Edits to a minibinder against a bacterial SprT-like family protein

The starting design is an 87-residue helical minibinder that meets its target, a bacterial SprT-like family protein, through its second and third helices and the loop joining them. All structures are predicted, and each effect comes from comparing modelled interfaces rather than from measurement.

Target: MTKWERVIGVEVAGMYVRRMKTRWGSCNSNAKTIRLNTDLAKKPPECLEYIMVHEMVHILEPTHNERFQNWMHQFMPDWPHRRQLLNRLPVRHEDWEY

Starting design: QSLRPMTPAEFRRMWRLIRRRLRREGYSARELRDARRFFTRWQADYVEDAEDAANAKEEGGVFNSSFEDDYWDALDQIEAFLRRRRQ

Co-folded model of the target and the binder:
């Protein structure tokens, strides 16, 4: 947390861990708060770190545009690998298991 | 990139893109019907996630989503679901 706030140059006002059914995290750019999916605890630590950085960069740039992508490349050059690790398994949803 | 939940029109567009991709990848008609039912439930869960974010006052009450990211998340979950059913 503190490491990435210094690296990215943002101050996170709040970080919350919540179960989410369709996503790994979210960010309120105005409030500077981050929500992380509880299921990230079941993934390699690199995936949690990727989602944290991804949502923190949304404080700088709310939109997934070229500027956002450039920030991600600068702060976490291996982010495509971590995204692949994360996306191998779906977000768990109990109603959909057969 | 949107700071608001997808509209019904955007959900319909996303389903059309997913269906086209699944057909190109060779999924059967039955699997496409199963995928459609899965997507309908995923859409309901998406709305719940958006409502939870909006009601979380300490978290600012904003739902930050991207059509592209949501498409890949939904597609990954659908494909995993379909592969499990083949086993």
């Amino acid at each position: 947390m503190t490491k990435w706030e210094r690296v990215i140059g943002v101050e996170v006002a709040g970080m919350y861990v919540r179960r989410m059914k369709t996503r790994w995290g979210s960010c309120n750019s105005n409030a500077k708060t981050i929500r992380l999916n509880t299921d990230l605890a079941k993934k390699p630590p690199e995936c949690l770190e990727y989602i944290m950085v991804h949502e923190m960069v949304h404080i700088l740039e709310p939109t997934h545009n070229e500027r956002f992508q450039n920030w991600m490349h600068q702060f976490m050059p291996d982010w495509p690998h971590r995204r692949q690790l994360l996306n191998r398994l779906p977000v768990r949803h109990e109603d959909w298991e057969y | 990139q949107s700071l608001r939940p997808m509209t019904p029109a955007e959900f319909r567009r996303m389903w059309r893109l997913i269906r086209r991709r699944l057909r190109r990848e060779g999924y059967s008609a039955r699997e496409l019907r199963d995928a459609r039912r899965f997507f309908t439930r995923w859409q309901a869960d998406y709305v719940e996630d958006a409502e939870d974010a909006a009601n979380a006052k300490e978290e600012g009450g904003v739902f930050n989503s991207s059509f592209e990211d949501d498409y890949w998340d939904a597609l990954d979950q659908i494909e995993a679901f379909l592969r499990r059913r083949r086993q």

Binder helix 2 lies against a target loop, where D45 and E48 form salt bridges with target K21 and D49 hydrogen-bonds to target K21 and T22. In the binder's connecting loop, E59 pairs with target R18 and R35. On helix 3, D70 pairs with target R23. Below, residues belong to the binder unless marked as the target's.

Step 1. With E59L and V62F, predicted affinity decreases sharply. The loop previously had E59 paired with target R18 and R35, and V62 against target N28. The variant cannot be placed with confidence. Leucine cannot form those salt bridges, a plausible cause, although the bulkier phenylalanine may contribute.

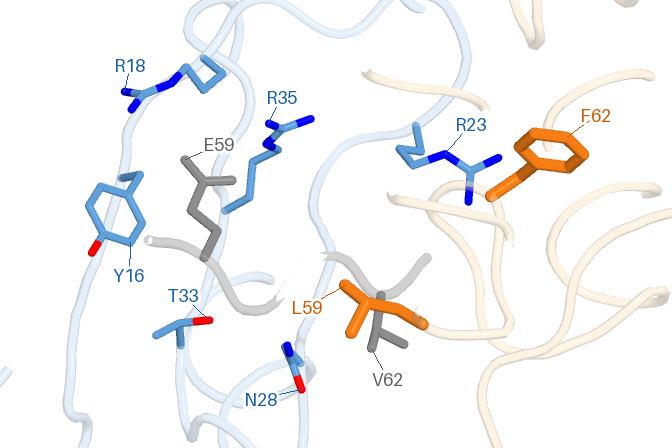
E59L and V62F, overlaid on the earlier pose near target R18, N28 and R35, with old side chains gray, new ones orange and target residues blue. Each close-up shows one of several predicted models, with close polar atoms joined by dashes; a bond that most other predictions lack is treated as absent in the text.

Step 2. D45T and E59H have a strongly negative predicted effect. They remove the carboxylates facing target K21, R18 and R35, and no reliable pose emerges. Threonine and a mostly neutral histidine probably complement this basic surface poorly, but their effects cannot be separated.

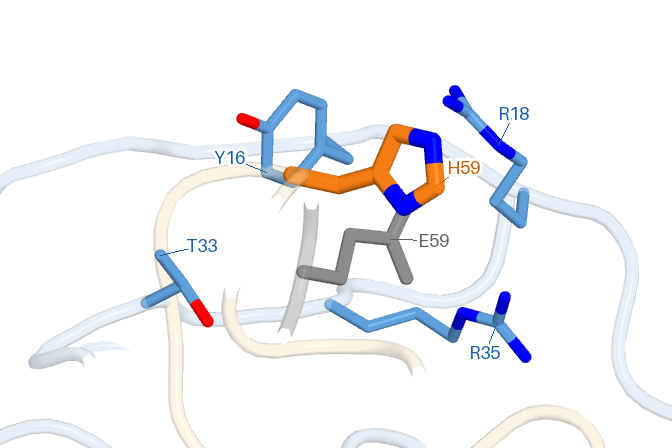
E59H, overlaid on the earlier pose near target Y16, R18 and R35.

Step 3. R84A leaves predicted affinity essentially unchanged. The helix 3 arginine only grazes target P90 and alanine makes no lasting contact, so there seems little to lose in this pose. The starting design remains the running best.

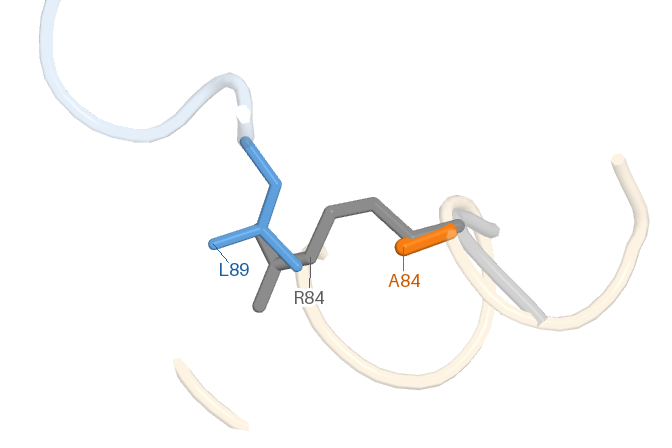
R84A near target L89, with the old binder overlaid on the new pose.

Step 4. After D76N and F81W, the modelled interface deteriorates severely. On helix 3, D76 had rested on target N87, while F81 had no stable partner. The variant's placement is uncertain, and the old contacts do not reveal whether the lost charge or the larger ring is responsible.

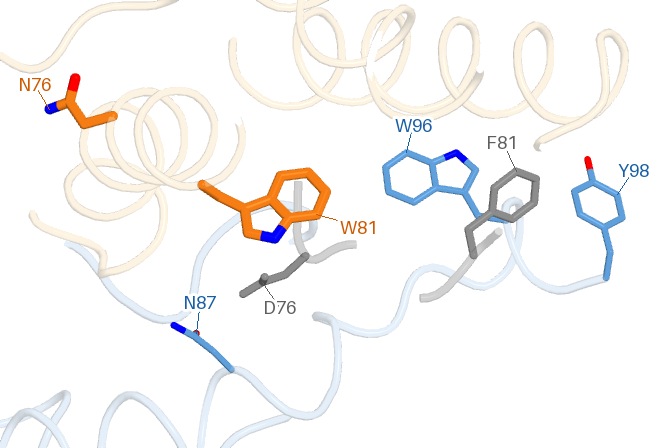
D76N and F81W, overlaid on the earlier pose near target N87, W96 and Y98.

Step 5. E48D, V62I and D69L are predicted to diminish binding greatly. Beforehand, E48 paired with target K21, V62 lay against target N28, and D69 brushed target H54 and H64. No dependable pose remains. A shorter acid may not reach the lysine, and the hydrophobic replacements may suit their polar neighbours poorly.

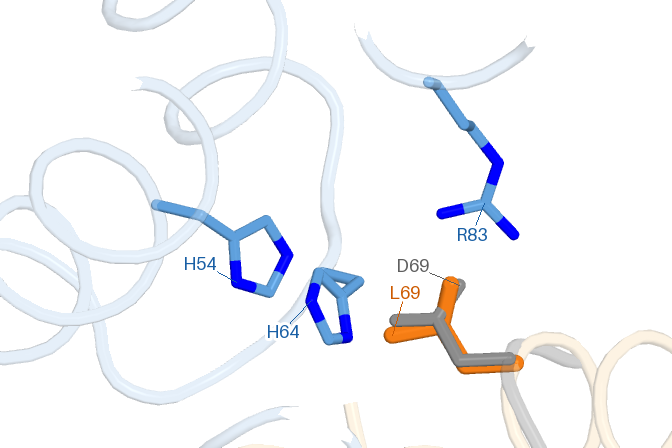
D69L, overlaid on the earlier pose near target H54, H64 and R83.

Step 6. With D73N, predicted affinity increases. This helix 3 residue keeps its light contact with target T22 and R23 and now also grazes target W24, while Q77 gains a hydrogen bond to the backbone of target K21. The neutral amide may help the helix settle, though such faint contacts explain little. The edit enters the running best.

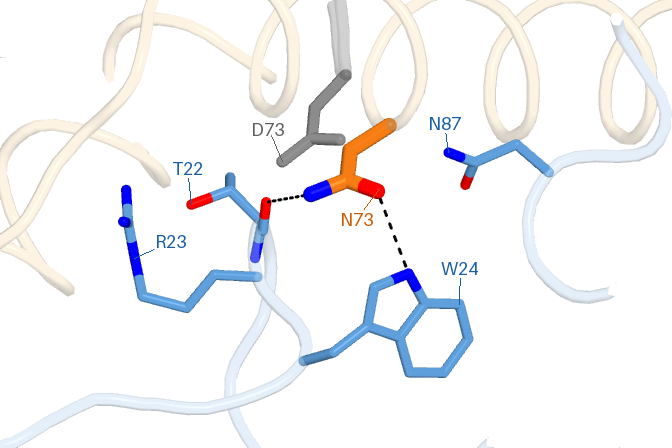
D73N near target T22, R23 and W24.

Step 7. The predicted effect of Y46I and E59D is strongly negative. On helix 2, isoleucine rests on target T22 as tyrosine did. E59, which only skims target N28 in the current model, gives way to an aspartate that touches target T33 and pairs with target R35. The pose shifts, and the local contacts do not account for the decline.

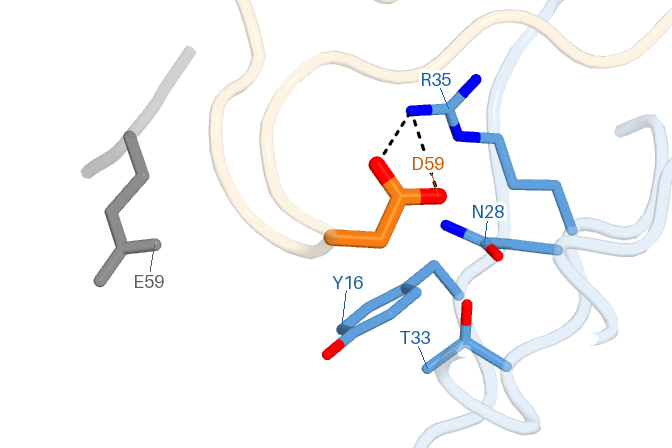
E59D near target N28, T33 and R35, with the old binder overlaid on the new pose.

Step 8. M14L and V62S improve the modelled interface. Neither residue at position 14, on helix 1, has a lasting target contact. In the loop, serine turns a faint contact with target N28 into a hydrogen bond, and the backbone of E59 gains one to target T33. A small hydroxyl plausibly suits the asparagine better than valine does, although an indirect contribution from L14 is possible. Both edits are carried forward.

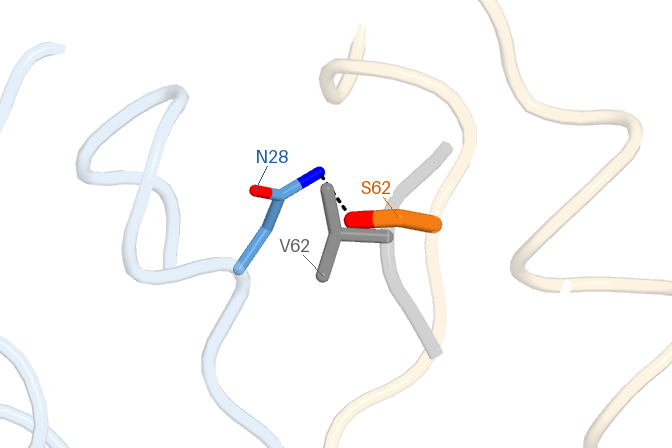
V62S near target N28, with the old binder overlaid on the new pose.

Step 9. R85L lowers predicted affinity. Neither side chain at this helix 3 position steadily touches the target, yet the pose moves. Binder R83 approaches the like-charged target R88, and the backbone of E59 loses a hydrogen bond to target N28. The cost therefore appears to be indirect.

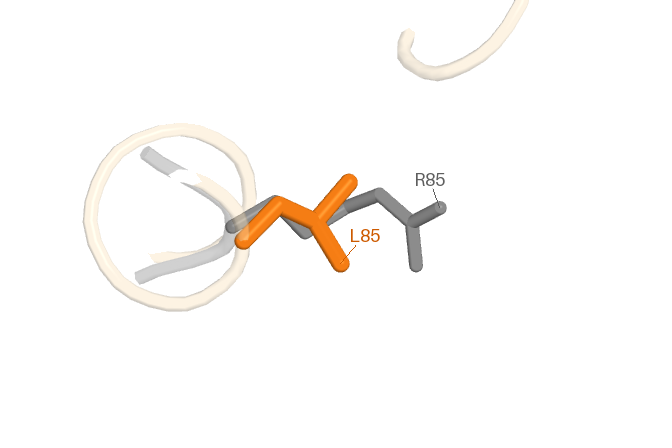
R85L, with no target residue close enough to be drawn.

Step 10. Combining Y46I, D70N and R85L is predicted to diminish binding substantially. Y46 had lain against target R23 and D70 had formed a salt bridge with it, while R85 had no partner. The variant finds no trustworthy pose. R85L was unfavorable alone, so the loss cannot simply be assigned to the edits around target R23.

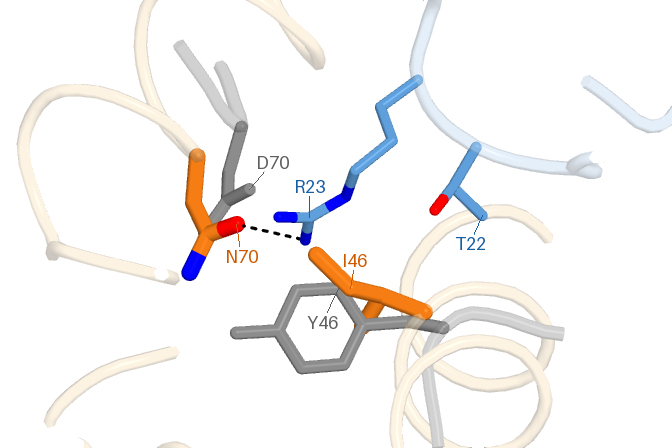
Y46I and D70N near target T22 and R23.

Step 11. With D49E and R84I, the modelled interface deteriorates markedly. D49 had nestled against target M20 and K21, hydrogen-bonding to the backbone of target K21 and T22 and to that threonine's side chain. R84 had merely brushed target Y98. The binder is no longer placed reliably. Glutamate keeps the charge, but its extra methylene may break this close fit, and R84I may also contribute.

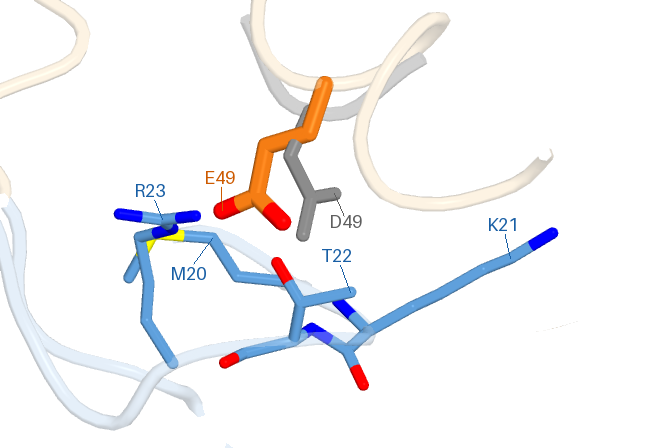
D49E, overlaid on the earlier pose near target M20, K21 and T22.

Step 12. Predicted affinity falls steeply with E59D, W72F and D76H. In the running best, E59 pairs with target R18 and R35, W72 leans on target R83, and D76 hydrogen-bonds to target N87. None of the replacements holds a contact in the shifted pose, and the backbone of E58 loses its bond to target Y16. Three attachment points disappear together, so their individual importance is unresolved.

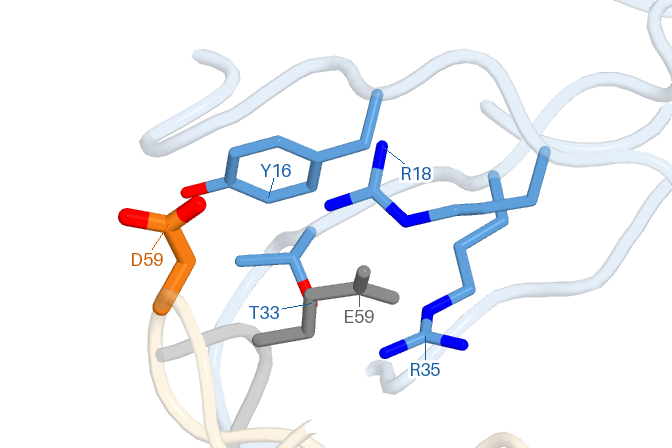
E59D near target Y16, R18 and R35.

Step 13. E68D has a negative predicted effect. On helix 3, the shorter acid sits against target H64, which glutamate hardly reached, but the pose shifts. The backbone of S62 gains a hydrogen bond to target R35, while that of E59 loses one to target N28. The rearrangement may outweigh the closer local contact.

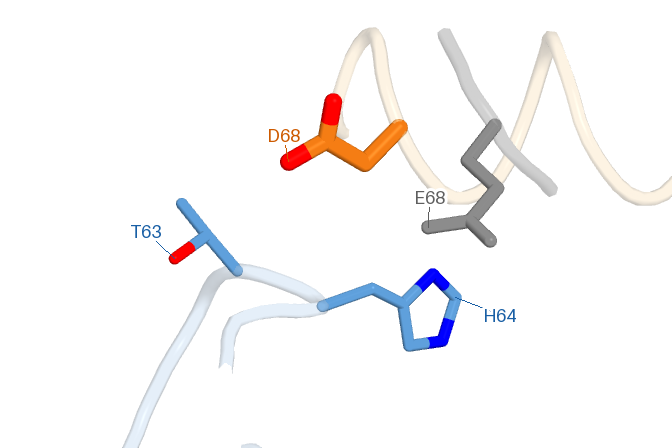
E68D near target T63 and H64.

Step 14. D49L and F63H cause a large decrease in predicted affinity. Leucine cannot make the hydrogen bonds of D49 to target K21 and T22, and histidine replaces the loop phenylalanine lying on target R23. No clear pose results. Together with step 11, this suggests that position 49 needs a short polar side chain, though neither step isolates it.

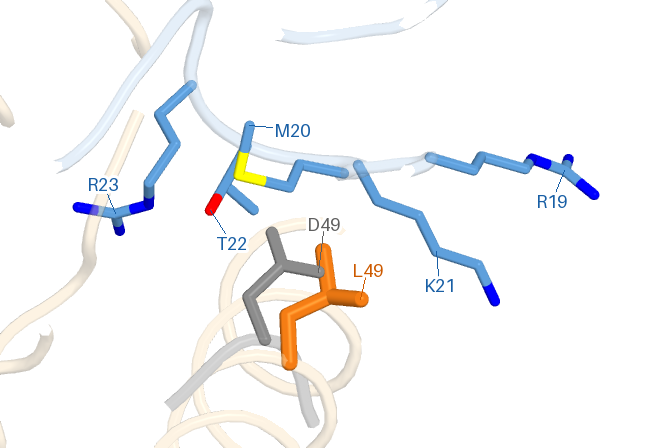
D49L, overlaid on the earlier pose near target M20, K21 and T22.

Step 15. A53W is predicted to diminish binding. Alanine on helix 2 scarcely touches target R35, whereas tryptophan covers it and target S26. S65 gains a hydrogen bond to target R23, but D69 loses one to target H54. The added bulk may disturb how the rest of the binder sits.

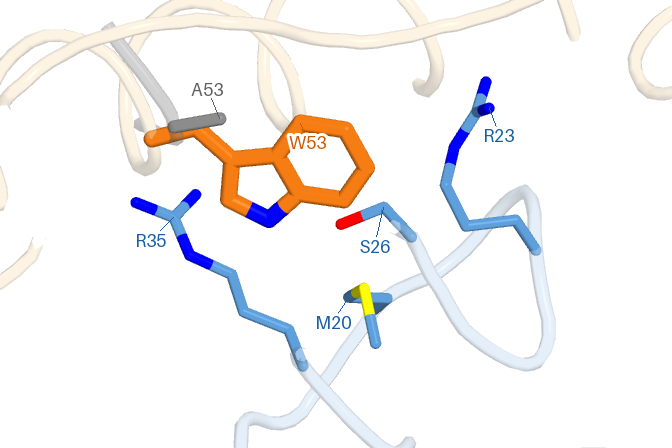
A53W near target S26 and R35.

Step 16. Y46I, E68D and D70N together are predicted to boost binding. In a shifted pose, position 46 moves from target R23 to target T22. D68 goes beyond glutamate's faint contact, resting on target T63 and hydrogen-bonding to the backbone and side chain of target H64. N70 replaces the salt bridge to target R23 with a hydrogen bond. Q1 gains contacts with target N28 and S29, while D45 loses its salt bridge to target K21 and E59 loses backbone bonds to target N28 and T33. Each edit appeared earlier in an unfavorable variant, so the benefit probably depends on the combination. All three are kept.

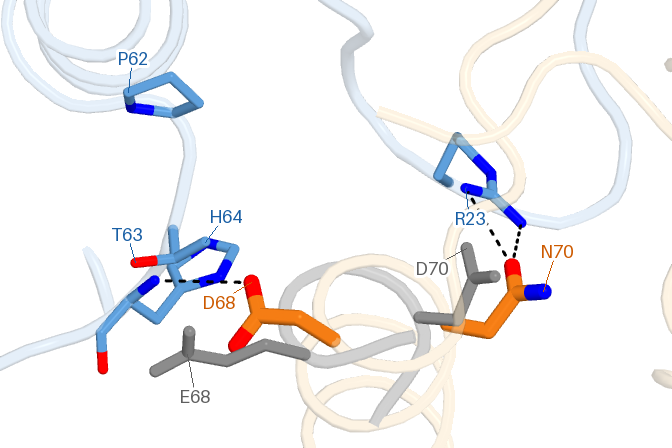
E68D and D70N near target R23, T63 and H64, with the old binder overlaid on the new pose.

The overall best design carries M14L, Y46I, V62S, E68D, D70N and D73N. Its modelled interface is confident and far better than that of the start.

Final design: QSLRPMTPAEFRRLWRLIRRRLRREGYSARELRDARRFFTRWQADIVEDAEDAANAKEEGGSFNSSFDDNYWNALDQIEAFLRRRRQ

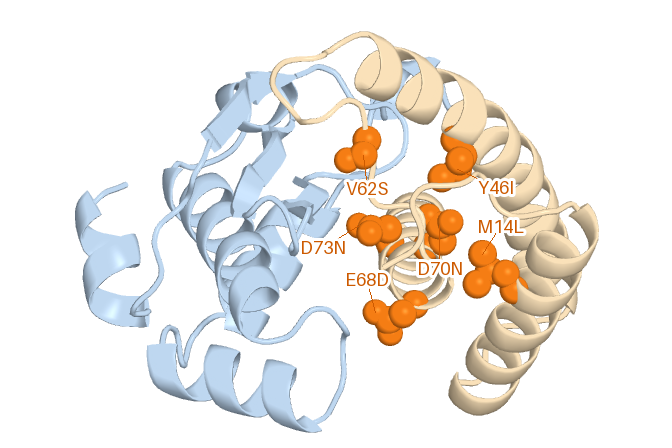
The final complex, with the target pale blue, the binder pale orange and side chains that differ from the start shown as orange spheres.

For this target, the predictions favor well-placed acids against its basic surface: a short aspartate at 49 for the target K21–T22 loop, and glutamates at 48 and 59 for target K21, R18 and R35. They also favor a small hydroxyl at 62 for target N28 and a neutral amide at 73. Aspartate at 68, bonded to target H64, is favored in company with I46 and N70, in a pose where D69 supplies the salt bridge to target R23. Helix 3 further presents D76 to target R83 and N87, while aromatic F38 and F81 meet the patch around target W96, and R85 reaches target E97 and Y98.

The predictions argue against tryptophan at 53, leucine at 85 and aspartate at 68 on its own. They also discourage replacing D49, E59 or D76, although that evidence comes entirely from combined edits.